# Reshaping a minibinder against a DUF6036 protein

The target is a DUF6036 domain-containing protein from the Terrabacteria group, possibly a single domain of a longer chain. Its site combines an exposed hydrophobic patch, glycine-rich loops and several acidic side chains. A 71-residue minibinder covers this site with its second and third helices.

Target sequence: MNEPSAEFGLSRPERIFEVFADHEVDYVVIGGVAVIAHGHTRNTRDVDFIAHSERSNLERLAASLQELRAELRGVDAHLPGVDLYDPETLGAGGSFTMTTVAGALDFFNEVPGGAPYAQVRARALGIELDHVPILIAGIDDLIRMKAVADRPRDRMDIAALRDITRHRRRG

Starting binder: GEEELRAEAKEIVRELMEEYGVDPGDEEFFDALAEFFFNKYRVWVALGDEEKLERLLRFTVRIIEAFKAMQ

Structure prediction before any mutation:
Amino acid sequence: MNEPSAEFGLSRPERIFEVFADHEVDYVVIGGVAVIAHGHTRNTRDVDFIAHSERSNLERLAASLQELRAELRGVDAHLPGVDLYDPETLGAGGSFTMTTVAGALDFFNEVPGGAPYAQVRARALGIELDHVPILIAGIDDLIRMKAVADRPRDRMDIAALRDITRHRRRG
Amino acid sequence: GEEELRAEAKEIVRELMEEYGVDPGDEEFFDALAEFFFNKYRVWVALGDEEKLERLLRFTVRIIEAFKAMQ
């Protein structure tokens, strides 16, 4: 019937989190959404995440992506063999930039500057967004990731995260 | 710098395609795969992360094999 409509500029990140929770995906939110969740107000359209690379988790992730009707964006969309619904593809390495019925979604096997998944998860914070429990990467992990990316937005995010950390130490 | 890394990335992709029996003269596929590879390669080289480079290479080979299977 209808194709994914993420290109209309509407984003429903809570729907992504609901689907991931329904499928019991083991993941940690990173990037802009995680920065916002720590208390830095800004706009973002993309949900970025890392996930446990165990085969069973990648199977659950693939099922979630299928429910969300995820499709590759950009140049990667033209490459054969990059099947988002195949756990082998998801576990092969690299990152995947996608559109879904609920908005833009970026999966990272590896994040430059990031620690291994288990360490990021161990330091992650549990929060609730629109009644959905999710894990977001800790401030220090976010800073490490953004320092390597080093775009103007990342530098602003780092400054904000450091300011938040300073206030928390006082409290 | 970046120009040198881009040339390295293209050569790696060319060598992989030849090794797995795909003609690098298929300009459309070669260009797309080289761009895909370069955007990840430059990050992992800058970090010196050999494990991530190895994973990238394996994934790139899977793409080449998928392309070959479609021929």

All structures here are models, and every effect on binding is a computed prediction, untested by experiment. Each candidate carries one or two swaps in the binder and is ranked against the working design, the best one so far.

## The hydrophobic patch and its flanking loops

The first candidate is Leu47→Gln/Phe59→Trp. In the starting binder, Leu47 rests on the target's Pro112, while Phe59 lies against its Thr89, Ala92 and Phe96. The pair ranks far lower and is dropped. No reliable bound arrangement emerges, so the new contacts are unknown. Tryptophan may be too bulky, or glutamine too polar, but the two effects cannot be separated.

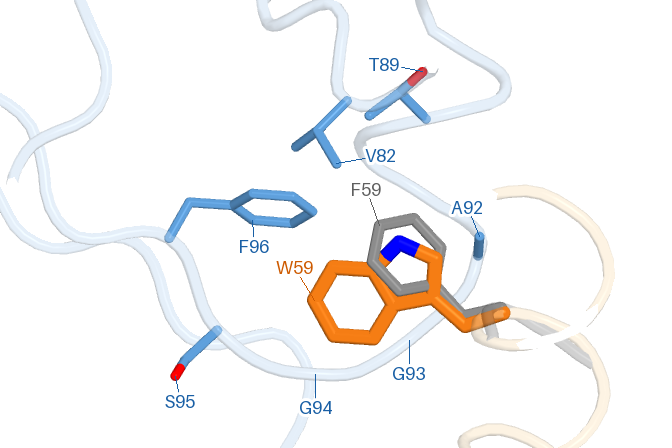
Phe59→Trp overlaid on the earlier pose near target Thr89, Ala92 and Phe96, with the old side chain gray, the new one orange and target residues blue. Here and below, any dashes link polar atoms that lie close in one sampled model; the description keeps to bonds found in a majority of the models.

In Ala32→Ser/Phe67→Tyr, the alanine only grazes the target's Val75 and Leu79, and the phenylalanine covers its Pro80. The ranking is essentially unchanged, and the starting design stays. Ser32 meets Leu79 and Tyr67 still covers Pro80, so the added hydroxyls seem to be tolerated without finding useful partners.

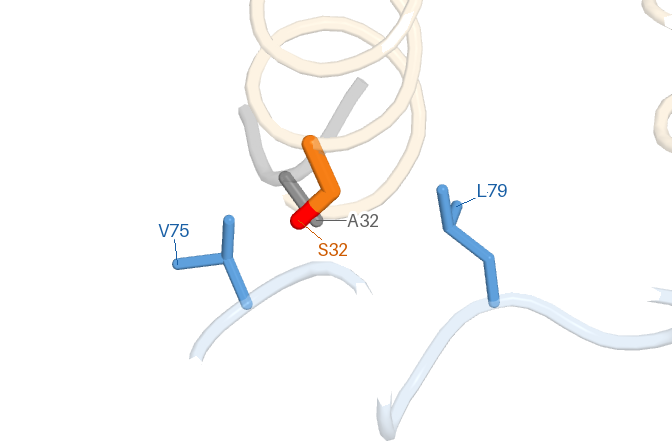
Ala32→Ser beside target Val75 and Leu79.

Phe29→Met replaces a ring that sits on the target's Leu79 and Pro80. This candidate ranks lower and is set aside. Methionine makes no lasting contact with the target, which suggests that a broad, rigid ring covers this patch better than a flexible chain.

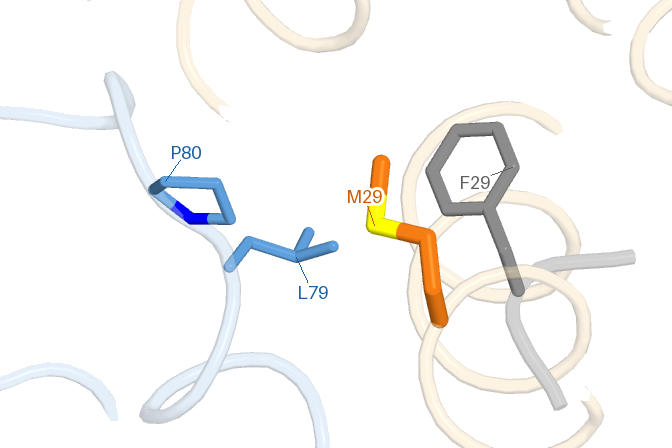
Phe29→Met beside target Leu79 and Pro80.

## Around the acidic residues and glycine loop

Lys40→Arg/Lys52→Arg changes lysines that touch the target's Gly94 and Glu110, respectively. It ranks higher and becomes the working design. Arg40 forms a salt bridge with target Asp76, lies along Gly93 and Gly94, and hydrogen-bonds to the backbone of Gly93 and Ser95. Arg52 only brushes the target, while binder Arg55 gains a hydrogen bond to the backbone of Gly91. Arginine's flat guanidinium group can engage a carboxylate and exposed backbone carbonyls at once. That makes position 40 the likelier source of the gain, although neither swap is tested alone.

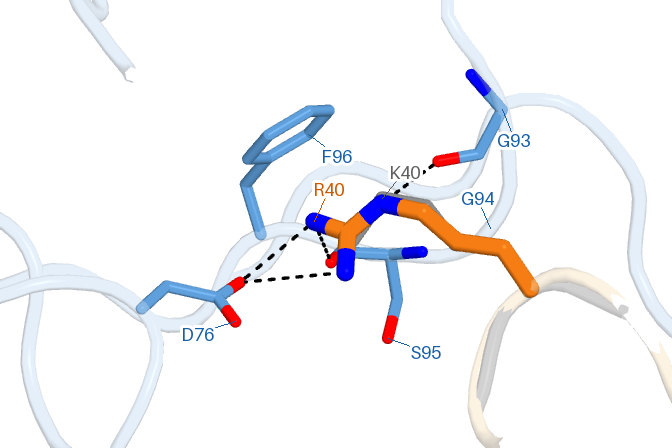
Lys40→Arg near target Asp76, Gly93, Gly94 and Ser95, with the old binder overlaid on the new pose.

Phe37→Tyr alters a residue with no persistent target contact. The candidate ranks about level and is not adopted. Tyrosine does not engage the target either, which probably explains why its hydroxyl matters so little.

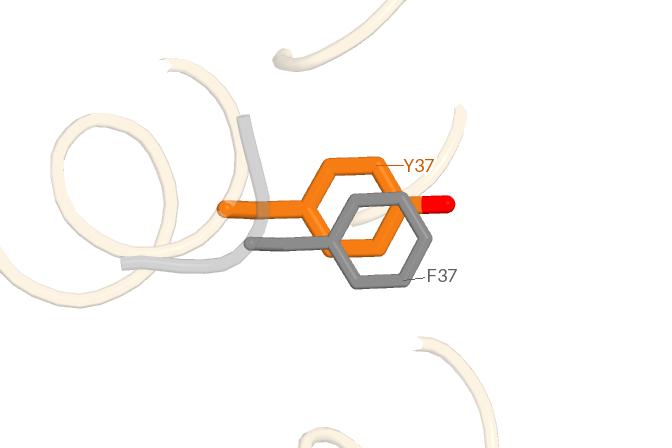
Phe37→Tyr, with no target residue near enough to draw.

## The Leu79 patch and its rim

Phe36→Met exchanges a ring that lies against the target's Leu79 and Val82. The ranking hardly moves, and Phe36 is retained. Methionine keeps Leu79 but loses Val82, which binder Phe59 now touches. A nonpolar chain of similar size appears to be an adequate substitute here.

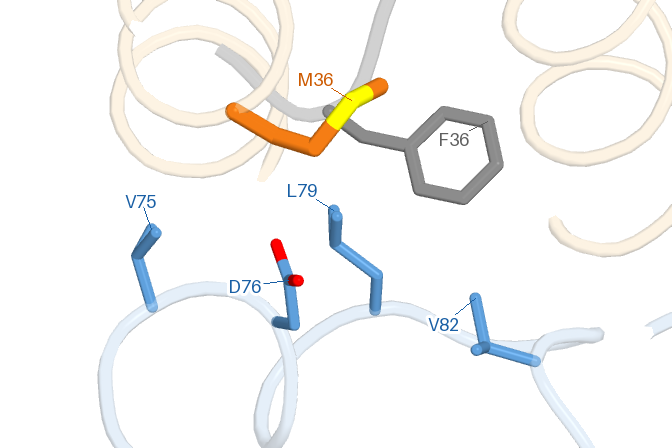
Phe36→Met among target Val75, Asp76, Leu79 and Val82.

Next comes Arg62→Leu, where the arginine forms a salt bridge with target Glu88 in the working design. It ranks lower, so arginine stays. Leucine has no stable hold on the target, and binder Arg40 loses its contacts with Gly93. Removing a positive charge from this acidic rim is a plausible cause.

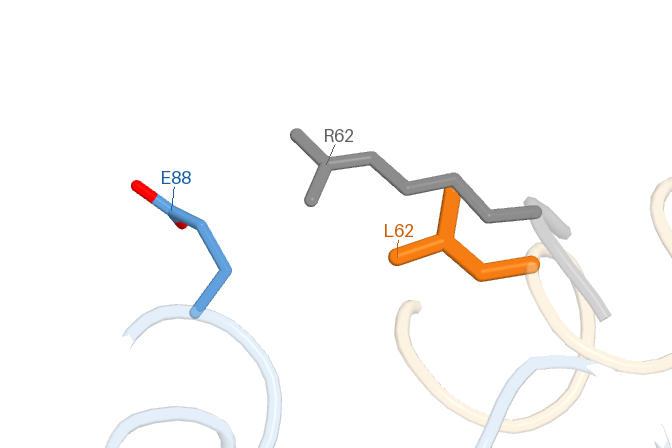
Arg62→Leu near target Glu88.

Leu33→Phe enlarges a side chain that touches the target's Leu79. The result ranks far lower and is discarded. Phenylalanine still reaches Leu79, but binder Ala32 loses that residue, Glu35 loses Val75, and Arg55 loses its hydrogen bond to Gly91. The ring may disturb how the helices sit, though these small shifts do not fully explain so large a drop.

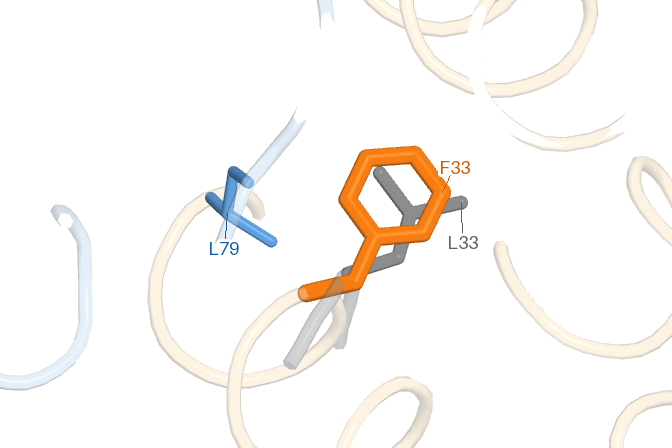
Leu33→Phe beside target Leu79.

Phe36→Tyr adds a hydroxyl to the ring that contacts the target's Leu79 and Val82. This candidate ranks far lower, with no trustworthy bound pose, and is rejected. Since methionine is tolerated, the likely trouble is a polar tip pushed into a snug, nonpolar space.

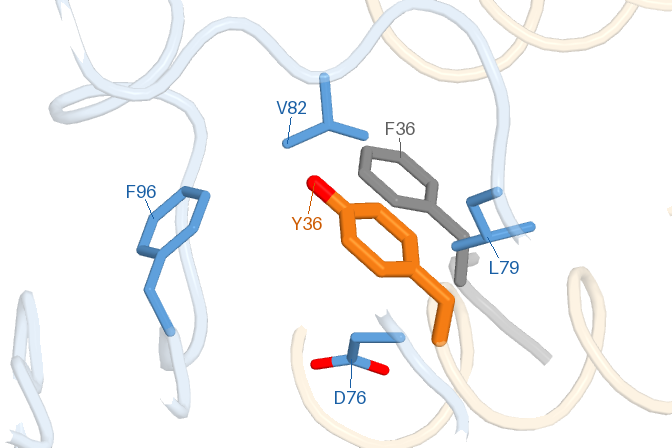
Phe36→Tyr near target Asp76, Leu79, Val82 and Phe96.

Phe36→Gln replaces the same ring, and its contacts with Leu79 and Val82, with an amide side chain. It ranks lower, leaving the working design as it is. Glutamine touches only Leu79, just as methionine does, so polarity is a better explanation than lost reach. Its flexibility may be why it costs less than tyrosine.

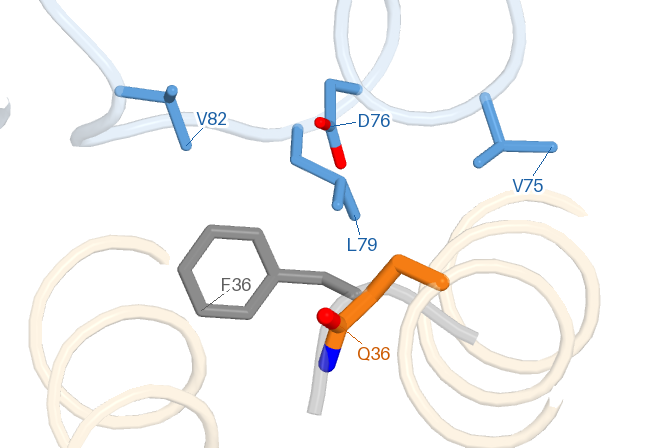
Phe36→Gln among target Val75, Asp76, Leu79 and Val82.

Ala32→Leu extends a small side chain that now rests on the target's Leu79. The candidate ranks higher and is carried forward. Leucine spans Val75, His78 and Leu79, and binder Phe36 regains contact with Asp76. The larger hydrocarbon probably buries target surface that alanine and serine are too short to cover.

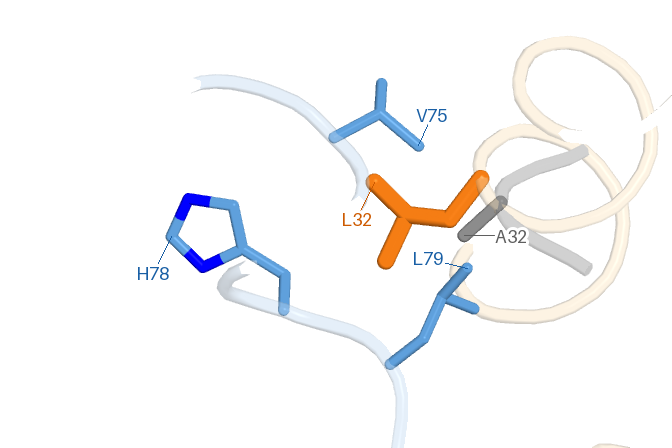
Ala32→Leu beside target Val75, His78 and Leu79.

## The Glu110 loop and the glycine loop

Trp44→Ala removes a large ring that leans on the target's Glu110. It ranks higher, and the working design takes on Ala44. Alanine itself makes no consistent contact, but its neighbors in the binder gain some: Arg40 settles on Gly94, Leu47 reaches Gly114, and Arg52 hydrogen-bonds to the backbone of Val111. Binder Leu33 meanwhile slips off Leu79. The tryptophan may have been propping the surfaces apart, so a residue that touches the target is not necessarily helping.

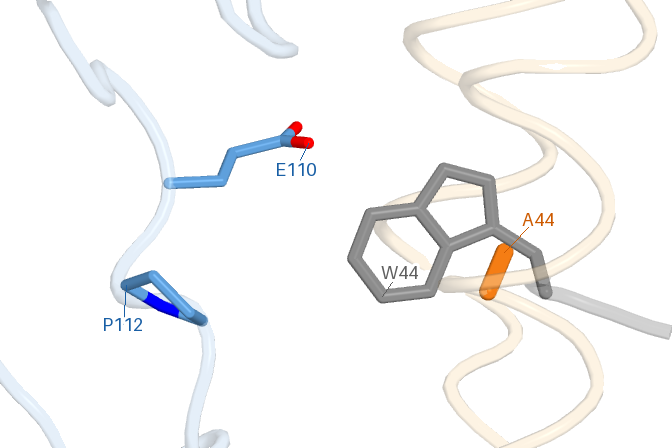
Trp44→Ala near target Glu110 and Pro112.

Arg40→Asn shortens the residue that pairs with target Asp76, lies on Gly94 and hydrogen-bonds to the backbone of Ser95. The ranking is far lower, and Arg40 is kept. Asparagine merely skims Gly94 and Ser95, with neither the salt bridge nor the hydrogen bond. This position appears to need both reach and positive charge.

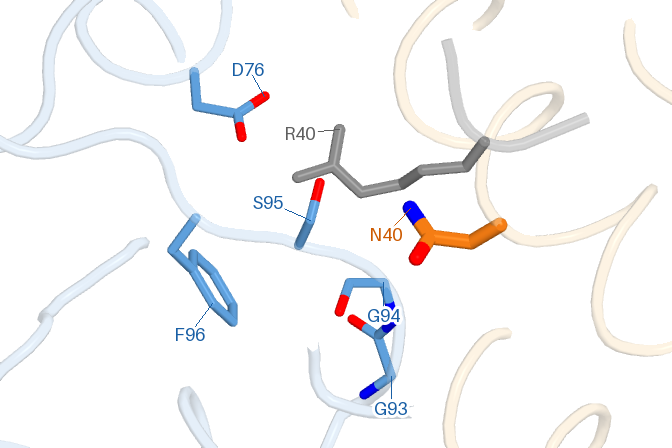
Arg40→Asn near target Asp76, Gly94 and Ser95.

## The third helix

Arg62→Tyr changes an arginine that, in the present working design, has only glancing contact with the target's Gly81, Asp86, Glu88, Thr89 and Ala92. It ranks far lower and is not taken up. Tyrosine lies against Gly81, which offers little explanation for the size of the loss. Both replacements at this position are neutral, so a positive charge near Asp86 and Glu88 may matter even without a fixed salt bridge.

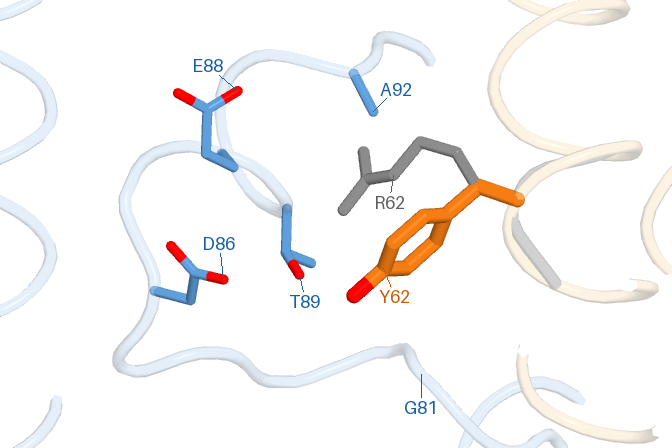
Arg62→Tyr near target Gly81, Asp86 and Glu88.

Ile63→Leu moves the branch point of a side chain nestled against the target's Leu79 and Val82. Despite the similar chemistry, this candidate ranks far lower, and isoleucine remains. Leucine keeps both contacts and adds Gly81, but binder Leu32 and Glu35 come off Val75, and Leu47 leaves Gly114. The altered shape may shift the whole binder, loosening both ends of the interface.

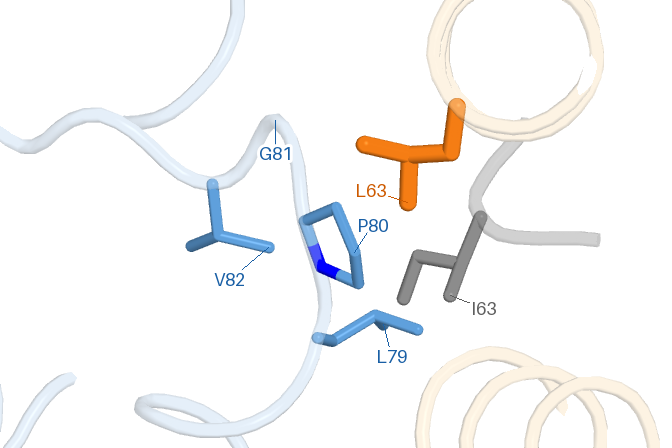
Ile63→Leu among target Leu79, Gly81 and Val82.

Arg40→Asn/Arg55→Met replaces the arginine that engages target Asp76, Gly94 and Ser95, along with one that forms a salt bridge to Glu110 and hydrogen bonds to Asn109 and the Gly91 backbone. The pair ranks far lower and is dropped, with no dependable bound structure to inspect. Methionine cannot reproduce those polar bonds, but Asn40 alone already causes a large fall, so the cost of Met55 is unknown.

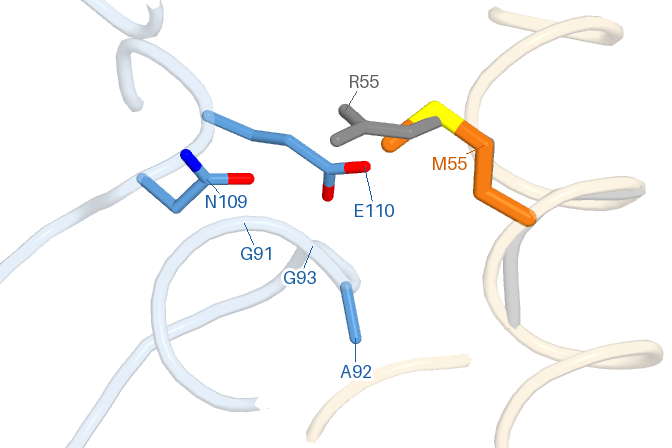
Arg55→Met overlaid on the earlier pose near target Gly91, Asn109 and Glu110.

## What this surface asks of a binder

The best design carries Ala32→Leu/Lys40→Arg/Trp44→Ala/Lys52→Arg. It ranks far higher than the starting binder, and its interface is predicted with confidence.

Final binder: GEEELRAEAKEIVRELMEEYGVDPGDEEFFDLLAEFFFNRYRVAVALGDEERLERLLRFTVRIIEAFKAMQ

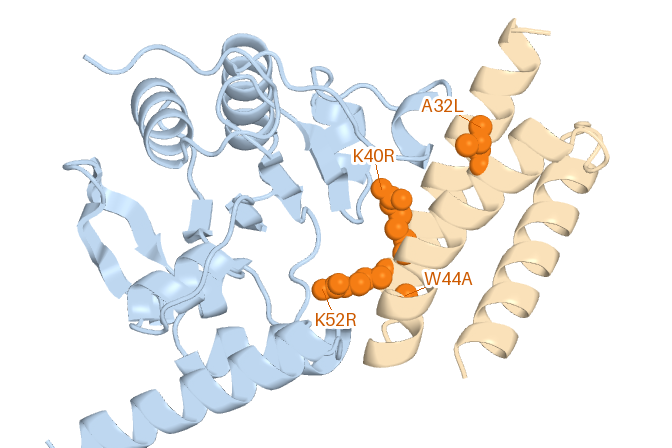
The final complex, with the target pale blue, the binder pale orange and the side chains that differ from the start as orange spheres.

The predictions favor close-fitting nonpolar cover for the target surface from Val75 to Val82. Binder Phe29, Leu32, Phe36 and Ile63 surround Leu79, while Ala66, Phe67 and Met70 cover Pro80, and Phe59 meets Val82, Ala92 and Phe96. Position 29 prefers its ring to methionine, position 32 gains from leucine, and position 36 accepts phenylalanine or methionine.

Around that patch, the models favor long, positively charged side chains. Arg40 links target Asp76 to the Ser95 backbone, and Arg62 is best kept near Asp86 and Glu88. Arg55 and Arg52 engage Glu110 and nearby backbone, though their individual worth is untested. A small residue at position 44 seems to let this region close up.

The changes to avoid, as predicted, are polar groups at position 36, a short neutral residue at 40, tryptophan at 44, loss of the arginine at 62, and even modest changes of shape such as phenylalanine at 33 or leucine at 63.